# Editing a minibinder against a MarR-family regulator

The target is a MarR-family transcriptional regulator from Actinomycetes: MSDTGTPARRTARVASELAACLPALHRALDRRIGREFPHPKPPEGQLLLLRLVAQQEGCTVREAAEALLMKPNNVSALVSQMTERHLLERRPDPDDKRVAHLHLTETSRRRLAEVRELEEAHLGEALAALTDRERDALDAATGALASLARHLHSAPAGPR

The starting binder is a 64-residue helical miniprotein: DRERLLRLYQEASQRYKEAGIRAEERGKSASEDALLRSDDPDIRQAAIDYDYYDDAWFDYVHGR

In silico complex, binder last:
């Protein structure tokens, strides 16, 4: 029985390399954006919630908690903080006033657009400085990275 | 040691976030570049400390 085939060793190596490089890439981009983004840096939980609501506008606190793998009380606390700062709106459900639906404010739509513009500008500048071979490799990899992210997101709850 | 550095990083991060909020309340940009140039010395120091401890923590975690 083969216990250490080439595919298993390749998977372990790629996982190790990704674990090293993804935090460095994320930090480098975050630092570049932070130098120019003119609004207070949101906590990571707030940014995750804003992005989720942008994709699922009208979702409930329960739905957001399930999608983010957070307890509903923690999501409610974030929503309260963000509503106070005019980054989210709660709209009551017409049939059950105890249920609230989450929507972006105009302010948060603009801020997410500003972040995206900065991300694309800085990544574009960095990509232009790479070799053609490196750009081709990254282009080929974007679909696989998106698939990897979806698998990590949908995994059963576990150590975080 | 690791625990002390993490604590210092966390404290610097918190003061940085508070400084950005204060700048926004005053109608000023909360970008790091703007905070580093703020005429409020507490805001400037918060940005300086954050820059330092963010680098130090990253280097420690990644062996640099």
């Amino acid at each position: 029985m083969s216990d250490t085939g080439t595919p298993a060793r390749r998977t372990a190596r790629v996982a190790s390399e990704l674990a090293a490089c993804l935090p460095a890439l994320h930090r480098a981009l975050d630092r570049r954006i932070g130098r120019e983004f003119p609004h207070p840096k949101p906590p990571e939980g707030q940014l995750l919630l804003l992005r989720l609501v942008a994709q699922q506008e009208g979702c409930t606190v329960r739905e957001a908690a399930e999608a983010l793998l957070m307890k509903p009380n923690n999501v409610s606390a974030l929503v309260s903080q963000m509503t106070e700062r005019h980054l989210l709106e709660r709209r009551p459900d017409p049939d059950d006033k105890r249920v609230a639906h989450l929507h972006l404010t105009e302010t948060s739509r603009r801020r997410l657009a500003e972040v995206r513009e900065l991300e694309e500008a800085h990544l574009g500048e960095a990509l232009a400085a790479l070799t053609d071979r490196e750009r081709d490799a990254l282009d080929a990899a974007t679909g696989a990275l998106a698939s990897l992210a979806r698998h990590l997101h949908s995994a059963p709850a576990g150590p975080r | 040691d690791r625990e002390r550095l993490l604590r210092l990083y966390q404290e610097a991060s918190q003061r940085y976030k508070e400084a950005g909020i204060r700048a926004e309340e005053r109608g000023k940009s909360a970008s790091e570049d703007a905070l580093l140039r703020s005429d409020d010395p507490d805001i400037r120091q918060a940005a300086i400390d954050y820059d330092y401890y963010d680098d130090a923590w990253f280097d420690y975690v990644h062996g640099r």

All structures and binding outcomes here come from computation, with nothing measured.

On the target, a helical stretch presents the positively charged Arg27, Arg31 and Arg35. A proline-rich loop follows, from Phe37 to Pro43, with Arg85 and Arg111 nearby. The binder meets the first stretch mainly with its third helix, and the target loop with its first helix and the connecting loop after it.

## The third helix and the connecting loop

Round 1 combines Y50F and F58I in the binder's third helix. Tyr50 only grazes target Lys41, while Phe58 rests against target Ala24 and Arg27. The pair comes out behind in the prediction and is dropped. No reliable bound arrangement emerges, so the cost could lie in the lost hydroxyl, the lost ring or both.

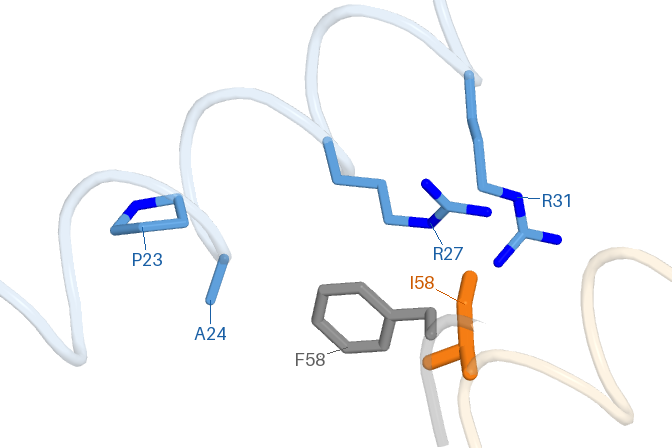
F58I, with the old side chain in gray, the new one in orange, and target Pro23, Ala24, Arg27 and Arg31 in blue. In every panel, a dashed line is a polar contact in that particular model; the text goes by what most predictions agree on, which may be fewer bonds.

Round 2 tries S29V in the connecting loop, where serine just brushes target Pro38. The edit is expected to help, and it enters the working design. Valine packs against Pro38, probably because its methyl groups suit the nonpolar proline ring better than a hydroxyl does.

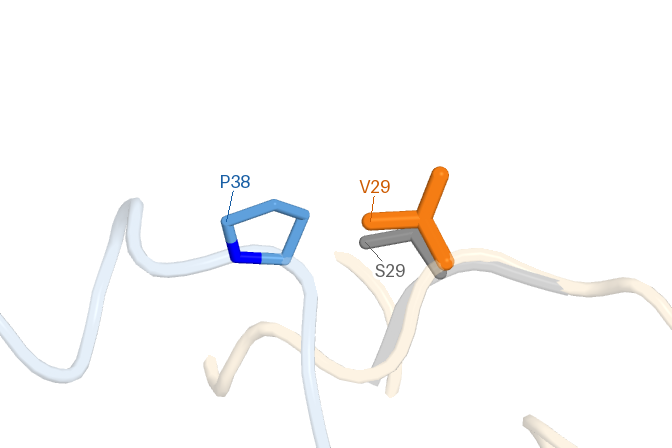
S29V beside target Pro38.

Round 3 pairs S31F with Y50D. Binder Ser31 hydrogen-bonds to the backbone of target Arg35, touches Glu36 and pairs backbones with Phe37, while binder Tyr50 lies against target Lys41. The calculation strongly disfavors the pair and finds no convincing placement. A bulky ring may crowd the loop, or aspartate may be a poor substitute for tyrosine's broad surface.

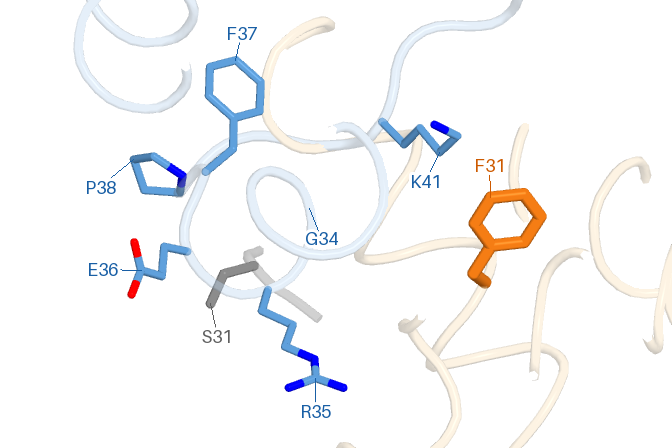
S31F laid onto the earlier design's pose, with target Gly34 through Pro38 and Lys41.

Round 4 makes E24L and H62L. Binder Glu24 touches target Pro40 and forms salt bridges with Arg85 and Arg111, and binder His62 sits on target Pro23. The variant comes out far behind in the prediction, without a dependable pose. Both edits make a polar residue greasy, but neither can be blamed alone.

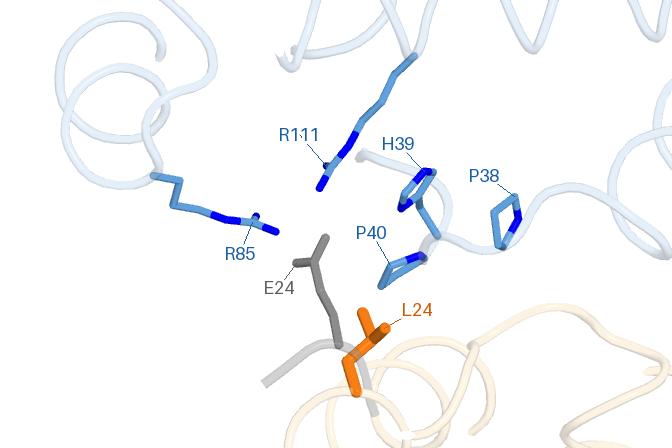
E24L near target Pro38, His39, Pro40, Arg85 and Arg111.

Round 5 tests S31N, replacing the serine that meets target Arg35, Glu36 and Phe37. In this working design, the edit is expected to hurt badly. The binder cannot be placed with confidence. Perhaps the longer amide disturbs hydrogen bonds that the present interface relies on.

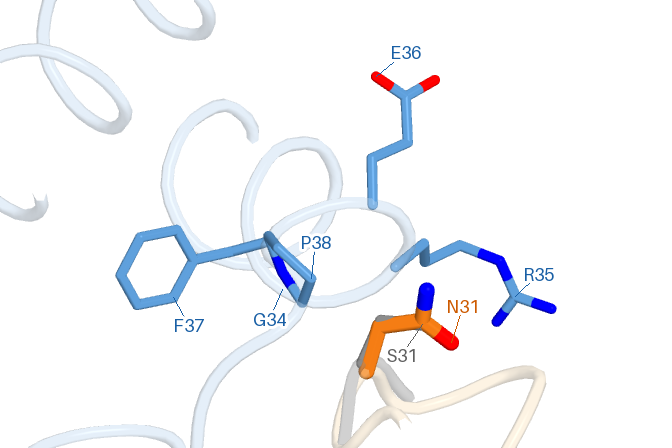
S31N alongside target Gly34 through Pro38.

Round 6 applies D33N near the start of the binder's second helix, where aspartate leans on target Arg35. The prediction is essentially unchanged, and Asp33 stays. Asparagine keeps the contact and adds hydrogen bonding to the Arg35 backbone, while binder Lys17 loses touch with target Pro43. Gain and loss may cancel.

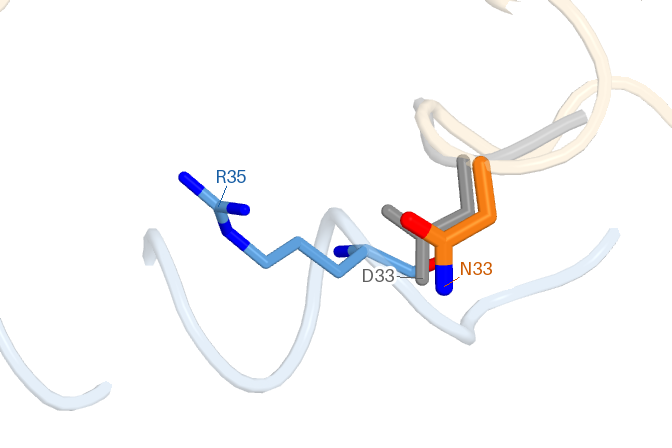
D33N next to target Arg35.

Round 7 brings A30V and D51N. Binder Ala30 makes a backbone hydrogen bond with target Pro38 and nestles against His39 and Pro40, while binder Asp51 forms a salt bridge with target Arg31. The calculation heavily disfavors the combination and leaves its pose uncertain. Branched valine may not fit the alanine's space, and a neutral amide cannot keep a salt bridge.

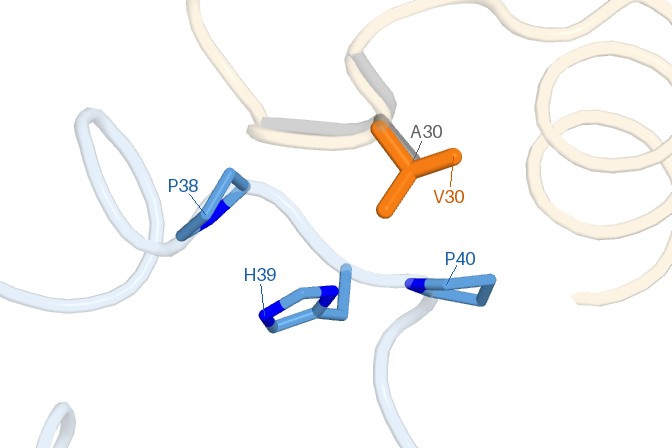
A30V superimposed on the earlier design's pose, with target Pro38, His39 and Pro40.

Round 8 tries A30M with D33Q, changing that same alanine and the aspartate beside target Arg35. This variant falls far behind in the prediction, with no trustworthy complex to inspect. Losing the charge at binder position 33 is tolerated in round 6, so suspicion leans toward methionine's bulk, though glutamine could contribute.

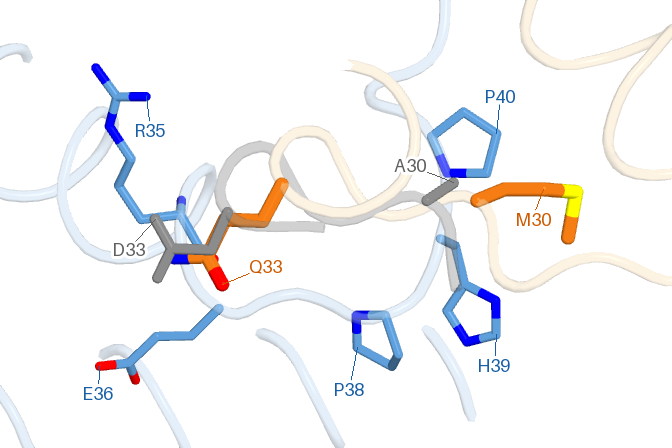
A30M and D33Q with target Arg35, Glu36, Pro38, His39 and Pro40.

Round 9 makes F58Y, adding a hydroxyl to the ring that now touches target Pro23, Ala24 and Arg27. It comes out about level in the prediction, so Phe58 remains. Tyrosine retains only the Arg27 contact, which suggests some latitude in how an aromatic ring sits here.

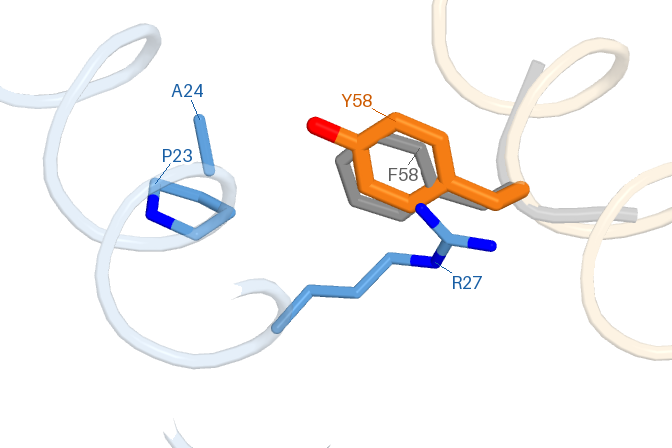
F58Y facing target Pro23, Ala24 and Arg27.

Round 10 introduces D54W where the binder's aspartate forms salt bridges with target Arg27 and Arg31. The edit is expected to hurt severely, and no clear binding mode emerges. A large neutral ring probably gives up the charge attraction while crowding the arginines.

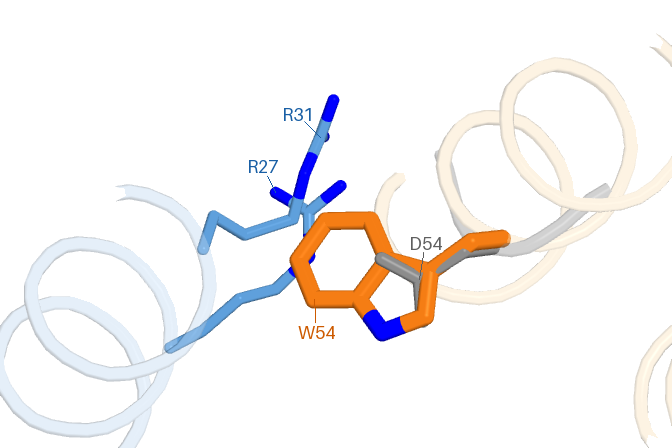
D54W laid onto the earlier design's pose beside target Arg27 and Arg31.

## The first helix and the target's proline-rich loop

The working design still carries only S29V as round 11 adds K17R and I21Y. Binder Lys17 touches target Pro43, and binder Ile21 touches target Pro40. The calculation favors the pair, and both are carried forward. Arg17 keeps the Pro43 contact, while Tyr21 spans target Pro40 and Arg85. The ring's greater reach is a plausible reason, although the edits are not tested separately.

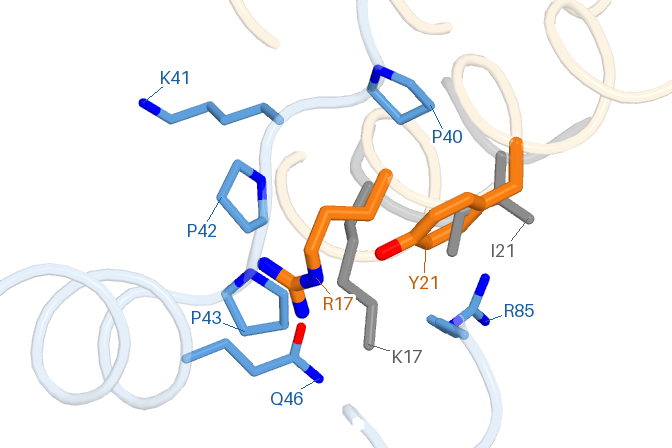
K17R and I21Y with target Pro40 through Pro43, Gln46 and Arg85.

Round 12 combines E24R and E32Q. Binder Glu24 rests on target Pro40 and pairs with the charge of Arg111. Binder Glu32 has a salt bridge to target Arg31 and a backbone hydrogen bond to Gly34. The variant comes out behind in the prediction and is set aside. The Pro40 and Gly34 contacts survive, and binder Tyr21 gains a hydrogen bond to target Arg85, but the salt bridges disappear. A more positive binder likely suits this arginine-rich surface less well.

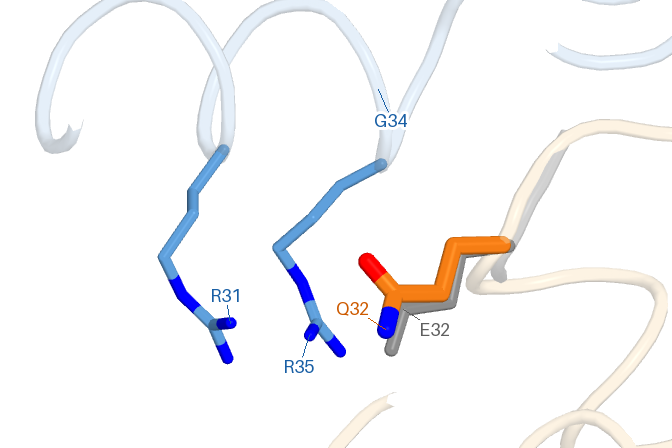
E32Q near target Arg31, Gly34 and Arg35.

Round 13 makes R17W and S31N. Binder Arg17 lies on target Pro43, and binder Ser31 still meets target Arg35, Glu36 and Phe37. The pair comes out far ahead in the prediction and joins the working design.

Trp17 spreads across target Pro40, Lys41, Pro42, Pro43, Gln46 and Arg85. Binder Ser13 now reaches target Pro43, and binder Tyr50 hydrogen-bonds to target Lys41. Asn31 touches target Arg35 and Glu36 without serine's hydrogen bonds, and binder Asp33 and Phe58 also shed some contacts. Since S31N alone fares so poorly in round 5, tryptophan is the likely driver. Its broad face suits proline rings and may make the connecting loop's hydrogen bonds less necessary.

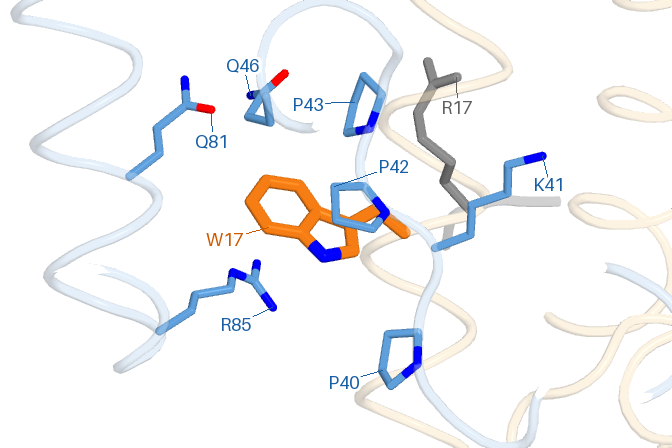
R17W among target Pro40 through Pro43, Gln46, Gln81 and Arg85.

## Around target Pro40 and the helical arginines

Round 14 tries E24Y and E32Q. At this point binder Glu24 simply touches target Pro40, and binder Glu32 bonds to target Gly34 through the backbone. The calculation strongly disfavors the pair. Tyr24 adds packing and a hydrogen bond with target His39, Gln32 keeps the backbone bond, and binder Asn31 bonds to the backbone of target Arg35. Meanwhile, binder Trp17 trades target Gln46 for Leu87, and the new contacts of binder Ser13 and Tyr50 vanish. The edits may shift the binder out of a better overall fit.

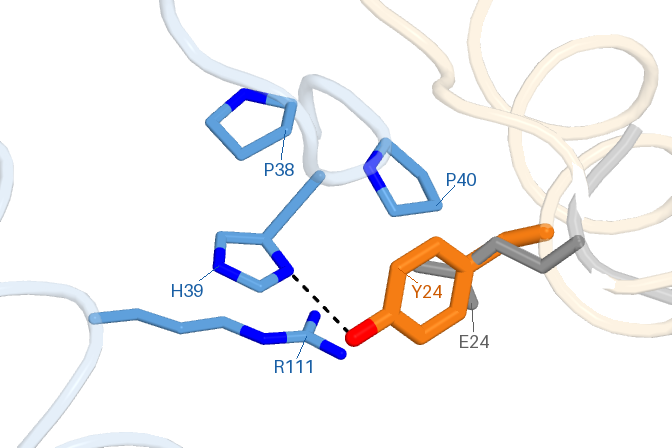
E24Y beside target Pro38, His39, Pro40 and Arg111.

Round 15 pairs Y21Q with F58D. Binder Tyr21 covers target Pro40 and Arg85, while binder Phe58 covers target Pro23 and Arg27. Together the edits are expected to hurt. Gln21 keeps its neighbors and hydrogen-bonds to Arg85, and Asp58 forms a salt bridge with Arg27 but leaves Pro23. Target Arg31 gains a bridge to binder Glu32 and loses the one to Asp55, while binder Asp54 ends up near the like charge of target Asp30. The new polar contacts apparently do not repay the lost aromatic surface and rearranged charges.

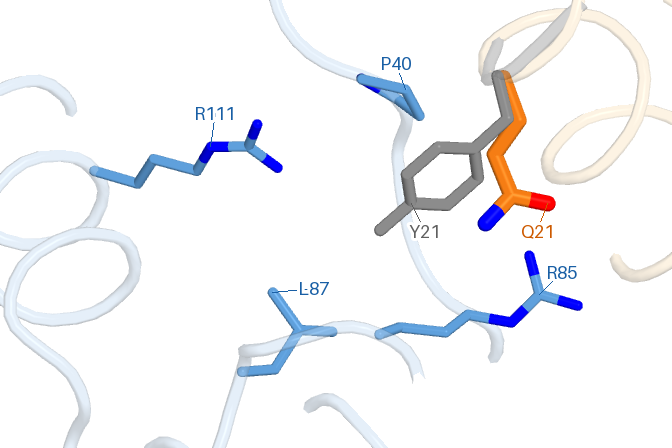
Y21Q with target Pro40, Arg85, Leu87 and Arg111.

Round 16 uses E24A and E32D to shorten the glutamates that meet target Pro40 and Gly34. The prediction barely moves, and the working design is retained. Ala24 has no consistent contact, while Asp32 keeps the backbone bond and packs against Gly34. Binder Tyr50 exchanges its hydrogen bond to target Lys41 for simple packing. The Glu24 side chain therefore seems dispensable in this setting.

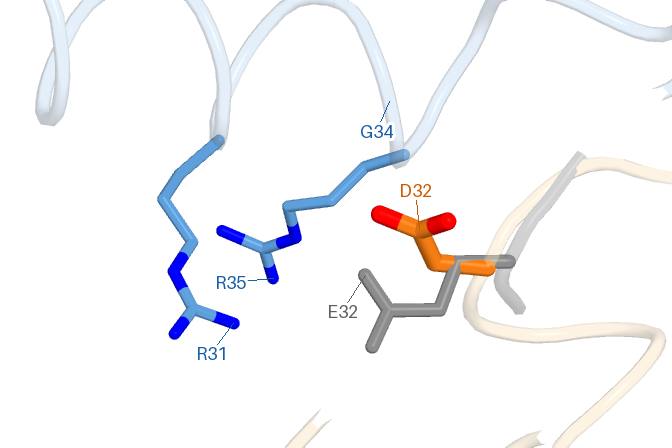
E32D near target Arg31, Gly34 and Arg35.

## The interface as a whole

The best design carries S29V, I21Y, K17W (by way of arginine) and S31N, and comes out far ahead of the start in the prediction, with a confidently modelled interface: DRERLLRLYQEASQRYWEAGYRAEERGKVANEDALLRSDDPDIRQAAIDYDYYDDAWFDYVHGR

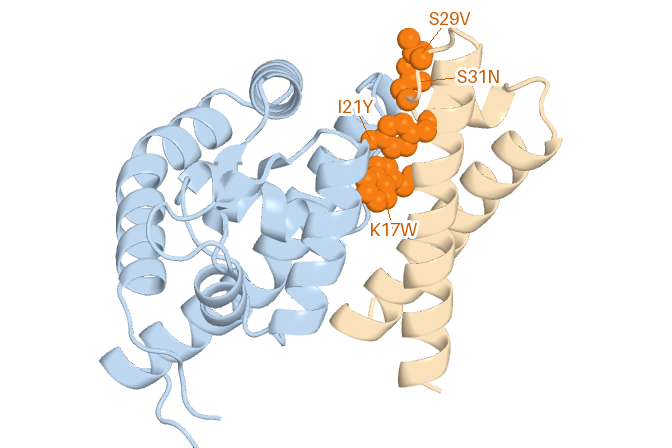
The final complex, with the target in pale blue, the binder in pale orange and side chains that differ from the start as orange spheres.

Against the target's proline-rich loop, the predictions favor broad aromatic and nonpolar surfaces, supplied by binder Trp17, Tyr21 and Val29. Against target Arg27 and Arg31, they favor keeping the binder's acidic Asp51, Asp54 and Asp55, with an aromatic ring beside them at position 58.

Between these patches, the predictions favor a small alanine at binder position 30 and an acid at 32, both bonding through the backbone, though that evidence comes from paired edits. Asparagine at binder position 31 is favored only in company with Trp17.

The changes to avoid, by these calculations, are added bulk at binder position 30, removal of the acids facing target Arg27 and Arg31, and loss of the ring at binder position 58. Binder position 24 accepts alanine, while the paired edits placing leucine, arginine or tyrosine there are all disfavored. An extra hydrogen bond is no assurance of better predicted binding when packing or charge pairing is lost elsewhere.